Reading the interface of a minibinder against acyl-coenzyme A thioesterase 13

The target is acyl-coenzyme A thioesterase 13 from Sapindales: MRMKEDDDALQASIKMLERTSKGVECSELEAITFQGIQAVELRTGFLRCYFVIPIHAADQDGNWHAGAIATLIDGLGALTVNSFTGKSKASVDLTISLYYSAKIQEEVEIEAKVVGSRGKLTSVLVEVKRKGNGELIALGKNWMTSKL

The starting design is a minibinder of 81 residues: DYDYAFLLAGIIQRFLARSFTVTIDDLEKGEEYKLRFRSRAELKELIKEMKDKTTSERDRRIFEAALKALDKAEKEEEEEQ

Computed backbone of the complex, before any changes:
């Protein structure tokens, strides 16, 4: 494993997350759902973030919208896989479990980790926990395949 | 209802032509949503249908953003060829 190639993939993932958190050079949906996300640890195949649920990602009851949760899980999972493989991959199966709601302006801790690699497949697990008490809000698993 | 706008959000970033499955288990509500897509065209049609059906202006904007992201991805693929 070459240190230079790992650093390049990691730096690309860092830059992409920074732009997206600021709503710069990203889709409007990404700007809404990723607003203000803070990577507190990012290394090959691992990402930990703190995230204050933005008001624009709320449903009508003031809860974090399930689609926004799904968007975040998918994007952070893909970014984490990219930091591991150095290449963009396509998702073939995404499973998300939503256990508890969370209110806008609450803070969550999100942890994404590559948990398996078999042939062309890479698996990432994403955990979303309420920061104050560690309550598991959501869990996502994504199987991604390499085109190469 | 509020779920459709954001149920599709995570898969839009893929802009995939091949089929894939998204399963969302909402354990608080006791509901399961399963989505399968074979192409971007199929996904775009679903998003347009949801946009036309929603009465929520926020959800409409989210669907519009999703369609723009898909169009952008298609342009980028065409320019690479």
């Amino acid at each position: 494993m070459r240190m230079k190639e790992d650093d390049d993939a990691l730096q690309a993932s860092i830059k992409m997350l920074e732009r997206t958190s600021k709503g710069v050079e990203c889709s409007e949906l990404e700007a809404i759902t990723f607003q203000g996300i803070q990577a507190v640890e990012l290394r090959t195949g691992f990402l930990r973030c703190y995230f204050v649920i933005p008001i624009h990602a709320a449903d009508q009851d003031g809860n974090w919208h399930a689609g926004a949760i799904a968007t975040l899980i998918d994007g952070l999972g893909a970014l984490t896989v990219n930091s591991f493989t150095g290449k963009s991959k396509a998702s073939v199966d995404l499973t998300i479990s939503l256990y508890y709601s969370a209110k806008i302006q609450e803070e969550v801790e999100i942890e994404a980790k590559v948990v398996g690699s078999r042939g062309k497949l890479t698996s990432v697990l994403v955990e979303v926990k309420r920061k104050g008490n560690g309550e598991l809000i959501a869990l996502g698993k994504n199987w991604m395949t390499s085109k190469l | 209802d509020y779920d459709y706008a954001f149920l599709l959000a995570g898969i839009i970033q893929r802009f995939l032509a091949r089929s894939f499955t998204v399963t969302i288990d909402d354990l608080e509500k006791g509901e399961e949503y399963k989505l399968r897509f074979r192409s971007r065209a199929e996904l775009k049609e679903l998003i347009k249908e949801m946009k036309d059906k929603t009465t929520s202006e926020r959800d409409r904007r989210i669907f519009e953003a999703a369609l723009k992201a898909l169009d952008k991805a298609e342009k980028e693929e065409e320019e690479e060829q």

The site combines a strand edge with neighbouring helices. The binder's first strand pairs with target Val92, Leu94, Ile96 and Leu98 through backbone hydrogen bonds, while its first helix meets target Leu29, His65, Gly67 and Asp74. Residues below belong to the binder unless marked as the target's. All structures and changes in binding are computed, and none is confirmed by measurement.

The first candidate changes phenylalanine 6 to serine, alanine 9 to leucine, glutamate 28 to threonine and alanine 65 to lysine. Phe6 rests against target Leu29, His65 and Gly67, Ala9 grazes target Leu29, Glu28 hydrogen-bonds to the backbone of target Ser101, and Ala65 has no stable contact. May I ask whether this is good or bad news for binding? Bad news, by prediction, so the starting design stays. No reliable pose emerges, which leaves the loss of the Phe6 ring as only a possible cause.

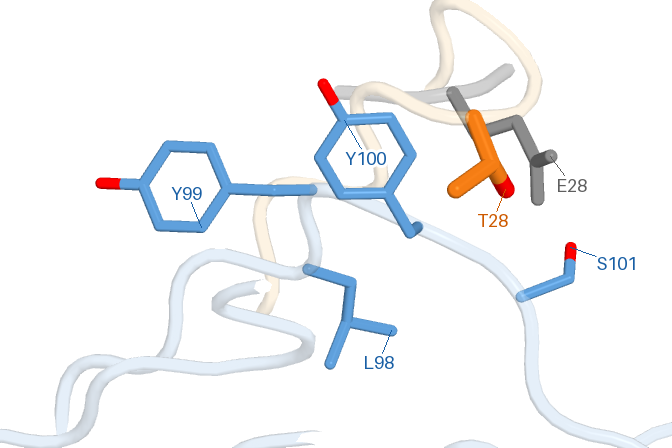
Glutamate 28 to threonine is shown near target Tyr100 and Ser101, with the old side chain gray, the new one orange and target residues blue. Only one of the repeated predictions is pictured each time, with dashes for its possible hydrogen bonds; some don't hold up in repeat predictions, and the text doesn't count them.

Arg18 sits in a loop without a lasting target partner, while Glu28 reaches target Ser101. Is binding lower or higher after changing arginine 18 to glutamate and glutamate 28 to proline? Neither; it is predicted to be essentially the same, and the pair is dropped. Pro28 lies against target Leu98, Tyr99 and Tyr100. The binder shifts, and Tyr4 replaces Tyr2 and Phe6 at target His65, so gains and losses may cancel.

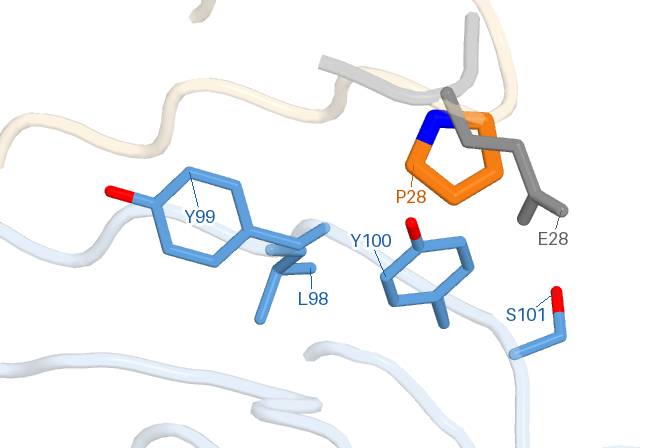
Glutamate 28 to proline is shown beside target Leu98 through Ser101.

In the first helix, Phe6 covers target Leu29, His65 and Gly67, and Arg14 forms a salt bridge with target Asp74. Does changing phenylalanine 6 to tyrosine and arginine 14 to lysine favour binding or disfavour it? Neither, it seems from the prediction, and neither is kept. Tyr6 adds contacts with target Thr33, Ala68 and Thr71, while Lys14 pairs with target Glu30 instead. The wider packing may offset the departure from target Asp74.

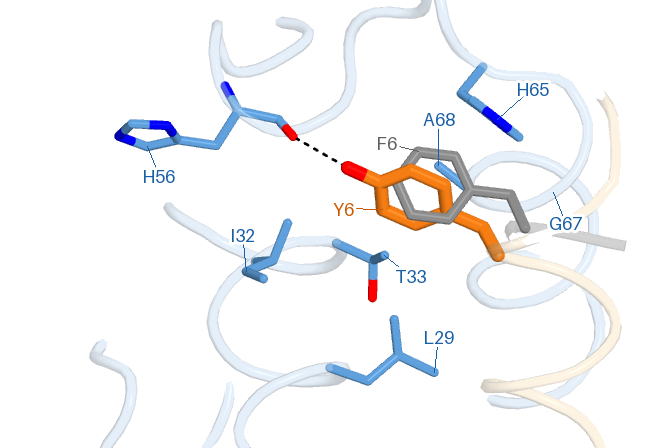
Phenylalanine 6 to tyrosine is shown among target Leu29, Thr33, His65, Gly67 and Ala68.

Just past the first strand, Leu27 bonds to the backbone of target Leu98 and touches target Tyr99, and Glu28 bonds to target Ser101. What do leucine 27 to histidine and glutamate 28 to valine mean for target engagement? Stronger engagement is predicted, making this the best design so far. His27 keeps both contacts and also leans on target Leu98, while Val28 meets target Tyr100 and Ser101. This loop may gain more from packing than from its former hydrogen bond.

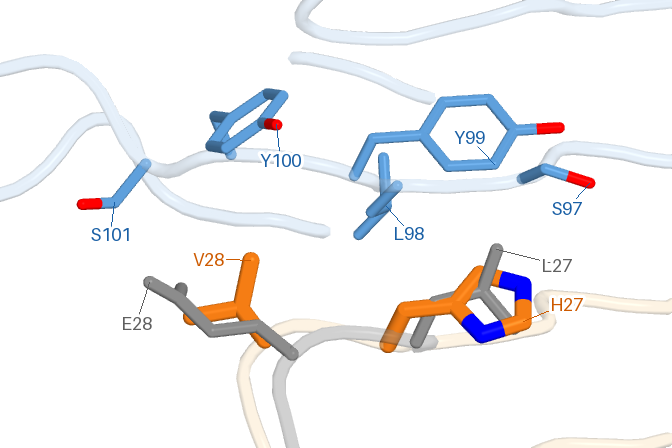
Leucine 27 to histidine and glutamate 28 to valine are shown along target Ser97 through Ser101.

Arg14 lies against target Asp74, and Phe20, in the first strand, against target Val92. Are arginine 14 to glutamine and phenylalanine 20 to glutamate good or bad news? Bad news for predicted binding, so both are discarded. Gln14 still touches target Asp74 and bonds to target Ser91, but Glu20 makes little contact, and Thr21 loses its backbone bond to target Val92. A charge in place of the ring may loosen this end of the strand.

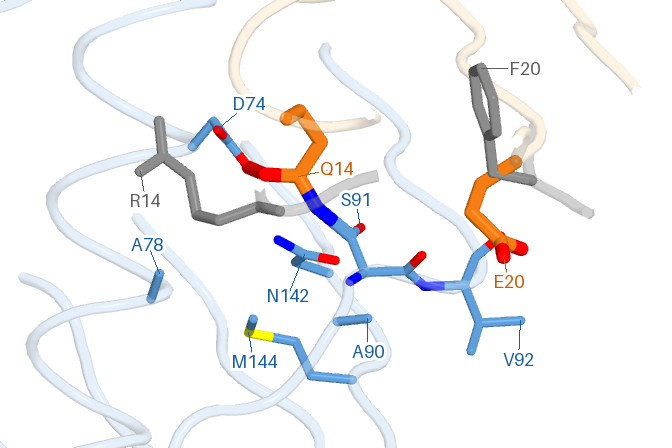
Arginine 14 to glutamine and phenylalanine 20 to glutamate are shown near target Asp74, Ser91 and Val92.

In the best design so far, Asp3 hydrogen-bonds to target His65, and Arg58, in the third helix, rests on target Ile32. Is binding lower or higher after aspartate 3 to serine and arginine 58 to alanine? Computed binding is about the same, and the candidate is set aside. Both contacts disappear, as does that of Ile24 with target Leu98, suggesting that neither old side chain is essential here.

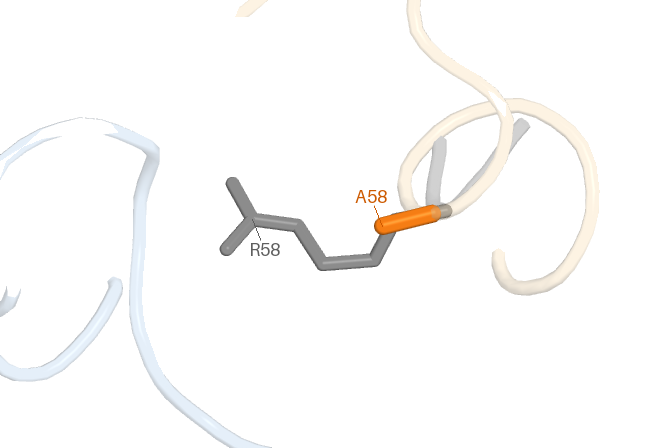
Arginine 58 to alanine is shown with the old binder laid onto the new pose and no target residue close enough to draw.

Next come aspartate 1 to serine, leucine 7 to alanine, aspartate 25 to threonine and arginine 40 to tyrosine. Leu7 brushes target Ala70 and Thr71, Asp25 pairs with the backbone of target Ile96 and Leu98, and the other two lack stable contacts. Does this set favour binding or disfavour it? The prediction favours it, and all four carry forward. Ala7 settles against target Gly67, and Thr25 preserves the pairing. Arg14 gains a bond to target Ser91 and Phe15 reaches target Ala90, though Phe6 loses a bond to target Thr71. Alanine's small size and threonine's preference for strands could both help.

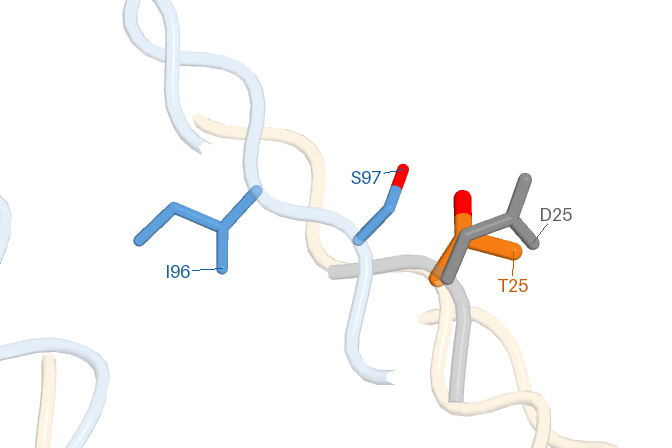
Aspartate 25 to threonine is shown beside target Ile96 and Ser97.

Asp3 touches target His65, and Phe20 covers target Ser91 and Val92. Can you predict the consequence of aspartate 3 to proline and phenylalanine 20 to methionine? Weaker engagement is expected, and the pair is dropped. Met20 extends to target Leu94, but Pro3 has no lasting partner and Arg14 loses its bond to target Ser91. These losses may outweigh the extra packing.

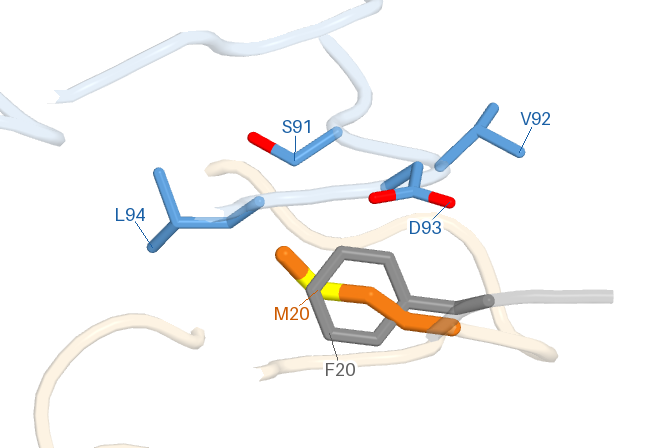
Phenylalanine 20 to methionine is shown along target Ser91 through Leu94.

Phe20 thus remains on target Ser91 and Val92, while Arg58 touches target Ile32 and bonds to the backbone of target His56. Would you call phenylalanine 20 to isoleucine and arginine 58 to leucine good or bad news? Bad news for modelled binding, so neither stays. Ile20 keeps the same partners, Leu58 merely rests on target His56, and Phe15 leaves target Ala90. New third-helix contacts with target Glu28 and Ile32 apparently do not compensate.

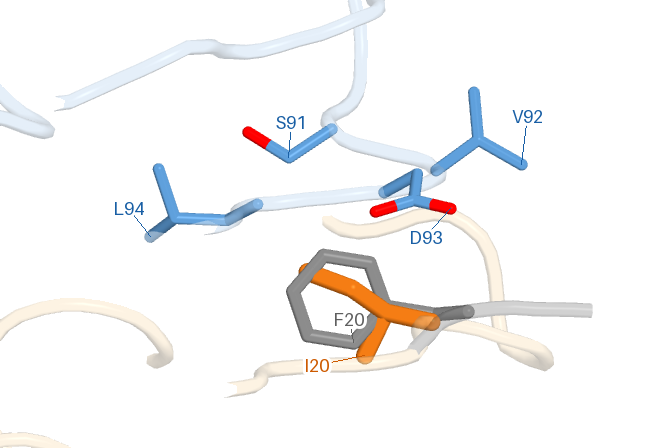
Phenylalanine 20 to isoleucine is shown along target Ser91 through Leu94.

Ile11, in the first helix, contacts target Asp74 and Leu94, and Ile62, in the third, contacts target Leu29. Is binding lower or higher after isoleucine 11 to glutamine and isoleucine 62 to alanine? Lower, by prediction, and both isoleucines stay. Each replacement only skims the target, and Arg14 trades its salt bridge with target Asp74 for one with target Glu30. Nonpolar bulk may help seat these helices.

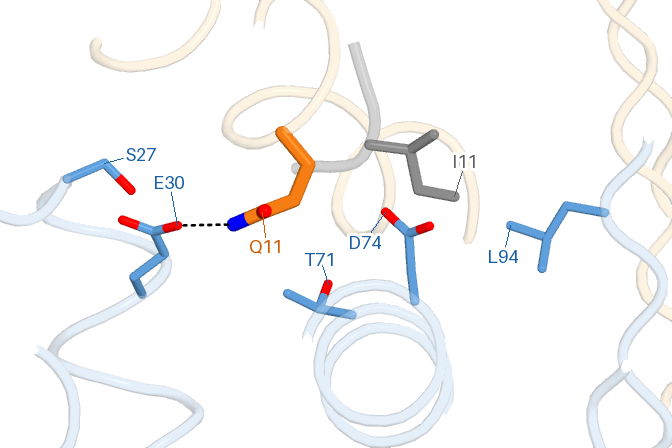
Isoleucine 11 to glutamine is shown near target Glu30, Asp74 and Leu94.

Along the strand, Phe20 lies on target Ser91 and Val92, and Val22 scarcely reaches target Leu94. Do phenylalanine 20 to methionine and valine 22 to leucine favour binding or disfavour it? They favour it in the prediction, giving a new best design so far. Met20 makes only light contact, but Leu22 sits against target Leu94. Thr23 gains target Thr95, and Arg14 bonds to the backbone of target Lys89. Since Met20 also appears in an earlier losing pair, the longer reach at position 22 is the likelier explanation.

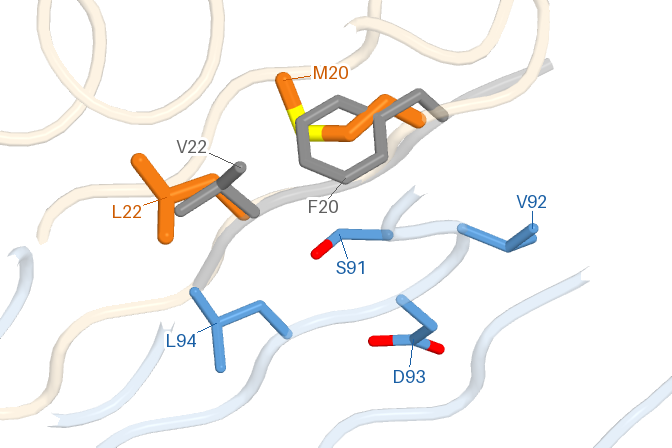
Phenylalanine 20 to methionine and valine 22 to leucine are shown along target Ser91 through Leu94.

Ala7 sits against target Gly67, while Arg14 engages target Asp74, Ala78, Lys89 and Ser91. What follows from alanine 7 to leucine and arginine 14 to lysine? Much weaker engagement is predicted, and both are rejected. Leu7 moves to target Ala70, Lys14 turns to target Glu30, and Phe15 leaves target Lys89 and Ala90. Lysine probably cannot reproduce arginine's spread of hydrogen bonds. It is tolerated earlier alongside Tyr6, however, so the surroundings or the bulkier Leu7 may matter too.

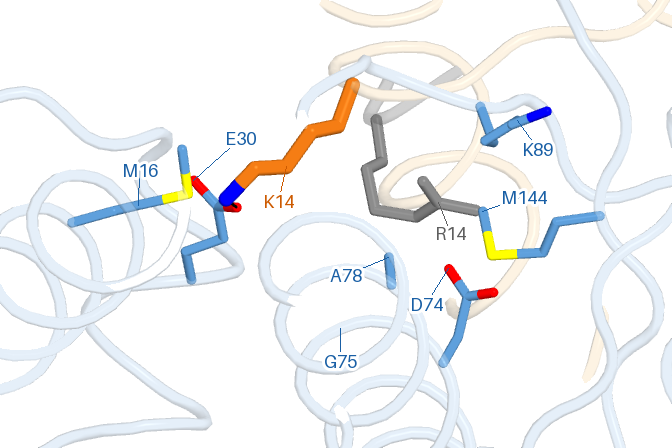
Arginine 14 to lysine is shown among target Glu30, Asp74, Ala78 and Lys89.

Val28 rests on target Tyr100, and Arg61, in the third helix, forms a salt bridge with target Glu28. May I ask whether valine 28 to lysine and arginine 61 to phenylalanine are good or bad news? Very bad news for predicted binding, and neither is kept. Lys28 bonds to target Ser101, Phe61 meets target Ile32, and Arg14 loses its bonds to target Lys89 and Ser91. Giving up both the loop packing and the charge pair plausibly contributes.

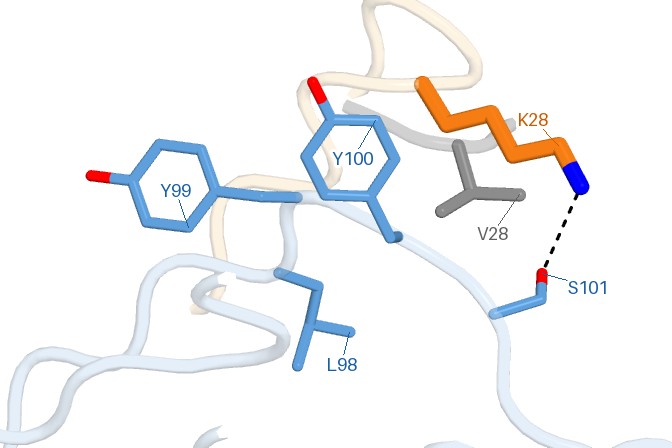
Valine 28 to lysine is shown beside target Leu98 through Ser101.

Another candidate changes aspartate 3 to proline, valine 28 to proline, phenylalanine 37 to tyrosine and glutamate 77 to alanine. Asp3 bonds to target His65, Val28 touches target Tyr100, and the others have no regular partner. Is binding lower or higher? Computed binding is lower, so the set is dropped. Pro3 only grazes target His65, yet Pro28 meets target Tyr99 and Tyr100, and Met20 gains target Ser91 and Leu94. The contacts do not clearly explain the decline.

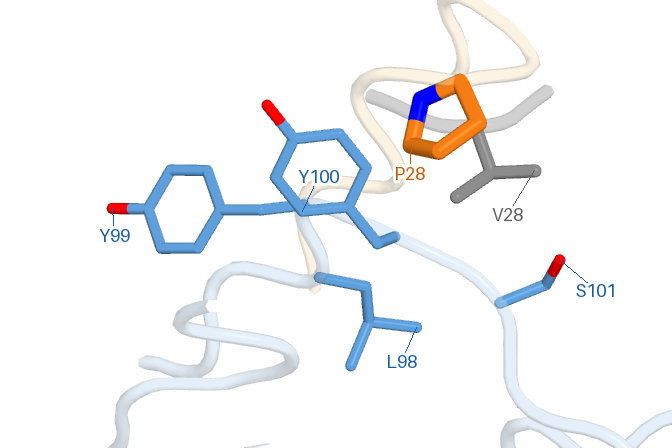
Valine 28 to proline is shown beside target Leu98 through Ser101.

Asp3 still bonds to target His65, and Leu22 lies on target Leu94. Do aspartate 3 to proline and leucine 22 to tyrosine favour binding or disfavour it? They are predicted to favour it, and both carry forward. Pro3 forms a backbone hydrogen bond with target Gly67, and Tyr22 stays on target Leu94. Ala7 gains target Ala70, and Met20 gains target Ser91 and Leu94. Because Pro3 also occurs in losing candidates, the benefit may come from the broad tyrosine ring or from the combination.

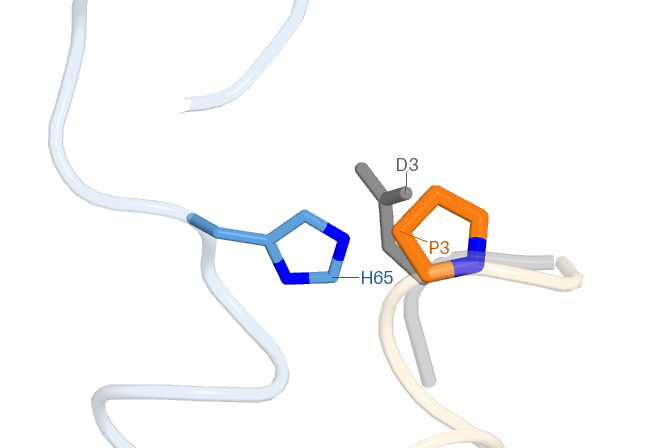
Aspartate 3 to proline is shown near target His65.

Thr25 pairs with target Ile96 and Leu98, and Arg58 leans on target Ile32. What would you predict for threonine 25 to asparagine and arginine 58 to glutamate? Much weaker engagement is expected, so both are discarded. Asn25 keeps the pairing and touches target Ser97, but Glu58 has no stable partner. The binder shifts, and Arg14 loses target Ala78, Lys89 and Ser91. As Ala58 is tolerated earlier, the added negative charge or asparagine's weaker strand preference seems likelier to matter than the missing arginine.

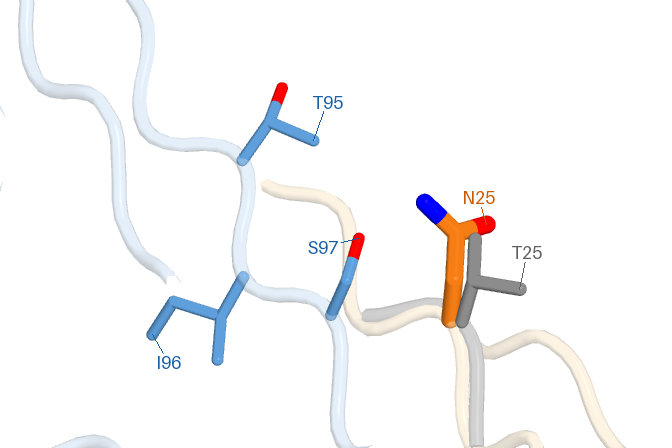
Threonine 25 to asparagine is shown beside target Thr95, Ile96 and Ser97.

Now take proline 3 to leucine, alanine 7 to leucine, phenylalanine 15 to tyrosine and arginine 61 to glutamine. Pro3 and Ala7 meet target Gly67, loop residue Phe15 covers target Ser88, Lys89, Ala90 and Lys147, and Arg61 pairs with target Glu28. Is this good or bad news? Very bad news for modelled binding, and none is retained. Leu3, Leu7 and Gln61 lose steady contact, Tyr15 only skims the target, and the binder moves, breaking the salt bridge from Arg14 to target Asp74. Crowding near target Gly67 is one possible cause.

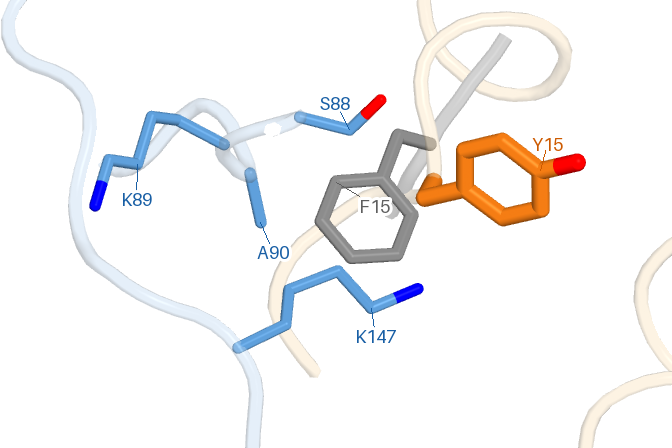
Phenylalanine 15 to tyrosine is shown among target Ser88, Lys89, Ala90 and Lys147.

Consider proline 3 to alanine, isoleucine 11 to leucine, arginine 14 to threonine and arginine 58 to isoleucine. Pro3 bonds to target Gly67, Ile11 and Arg14 meet target Asp74, and Arg58 touches target Ile32. Is binding lower or higher? Far lower, by prediction, and the candidate is dropped. Ala3, Leu11 and Thr14 make only faint contact, Ile58 holds none, and Tyr4 and Ala7 lose their packing. The first helix appears to loosen, perhaps partly because threonine lacks arginine's reach and charge.

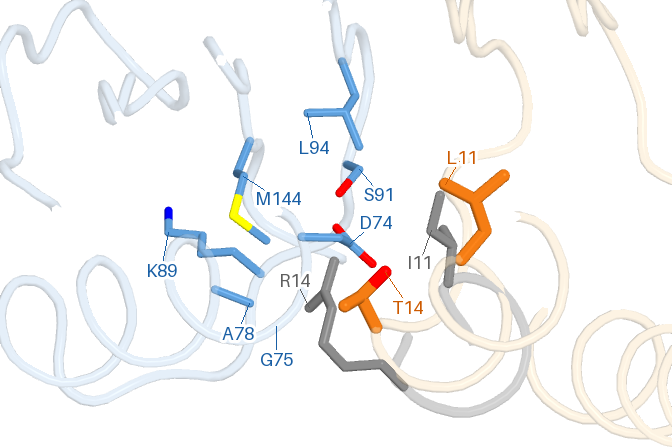
Arginine 14 to threonine and isoleucine 11 to leucine are shown near target Asp74, Ala78, Lys89 and Ser91.

The best design overall is the candidate that introduces Pro3 with Tyr22. It also carries Ser1, Ala7, Met20, Thr25, His27, Val28 and Tyr40. Its interface is modelled confidently, and it is predicted to bind far better than the start.

Its sequence is: SYPYAFALAGIIQRFLARSMTYTITDHVKGEEYKLRFRSYAELKELIKEMKDKTTSERDRRIFEAALKALDKAEKEEEEEQ

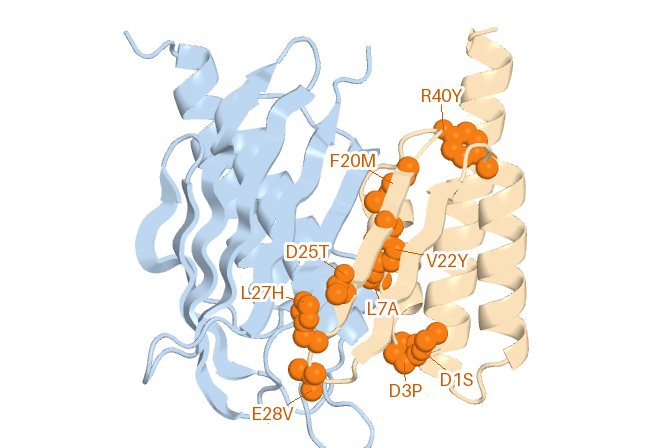
The final complex is shown with the target pale blue, the binder pale orange and side chains that differ from the start as orange spheres.

Against this target, the predictions favour a binder strand whose positions 21, 23 and 25, followed by loop position 27, pair with the backbone from target Val92 to Leu98. They favour a large side chain at 22 over target Leu94, nonpolar packing at 20, and histidine with valine at 27 and 28 against target Leu98 to Tyr100. In and just after the first helix, the favoured arrangement has an aromatic ring at 6, a small residue at 7, isoleucine at 11, arginine at 14 facing target Asp74, and phenylalanine at 15. The third helix adds Arg61 opposite target Glu28 and Ile62 against target Leu29.

The predictions argue against bulk at 7, shorter replacements for Arg14, negative charge at 20 or 58, lysine at 28 and loss of the positive charge at 61. Since every candidate combines mutations, each of these single-position preferences remains an inference.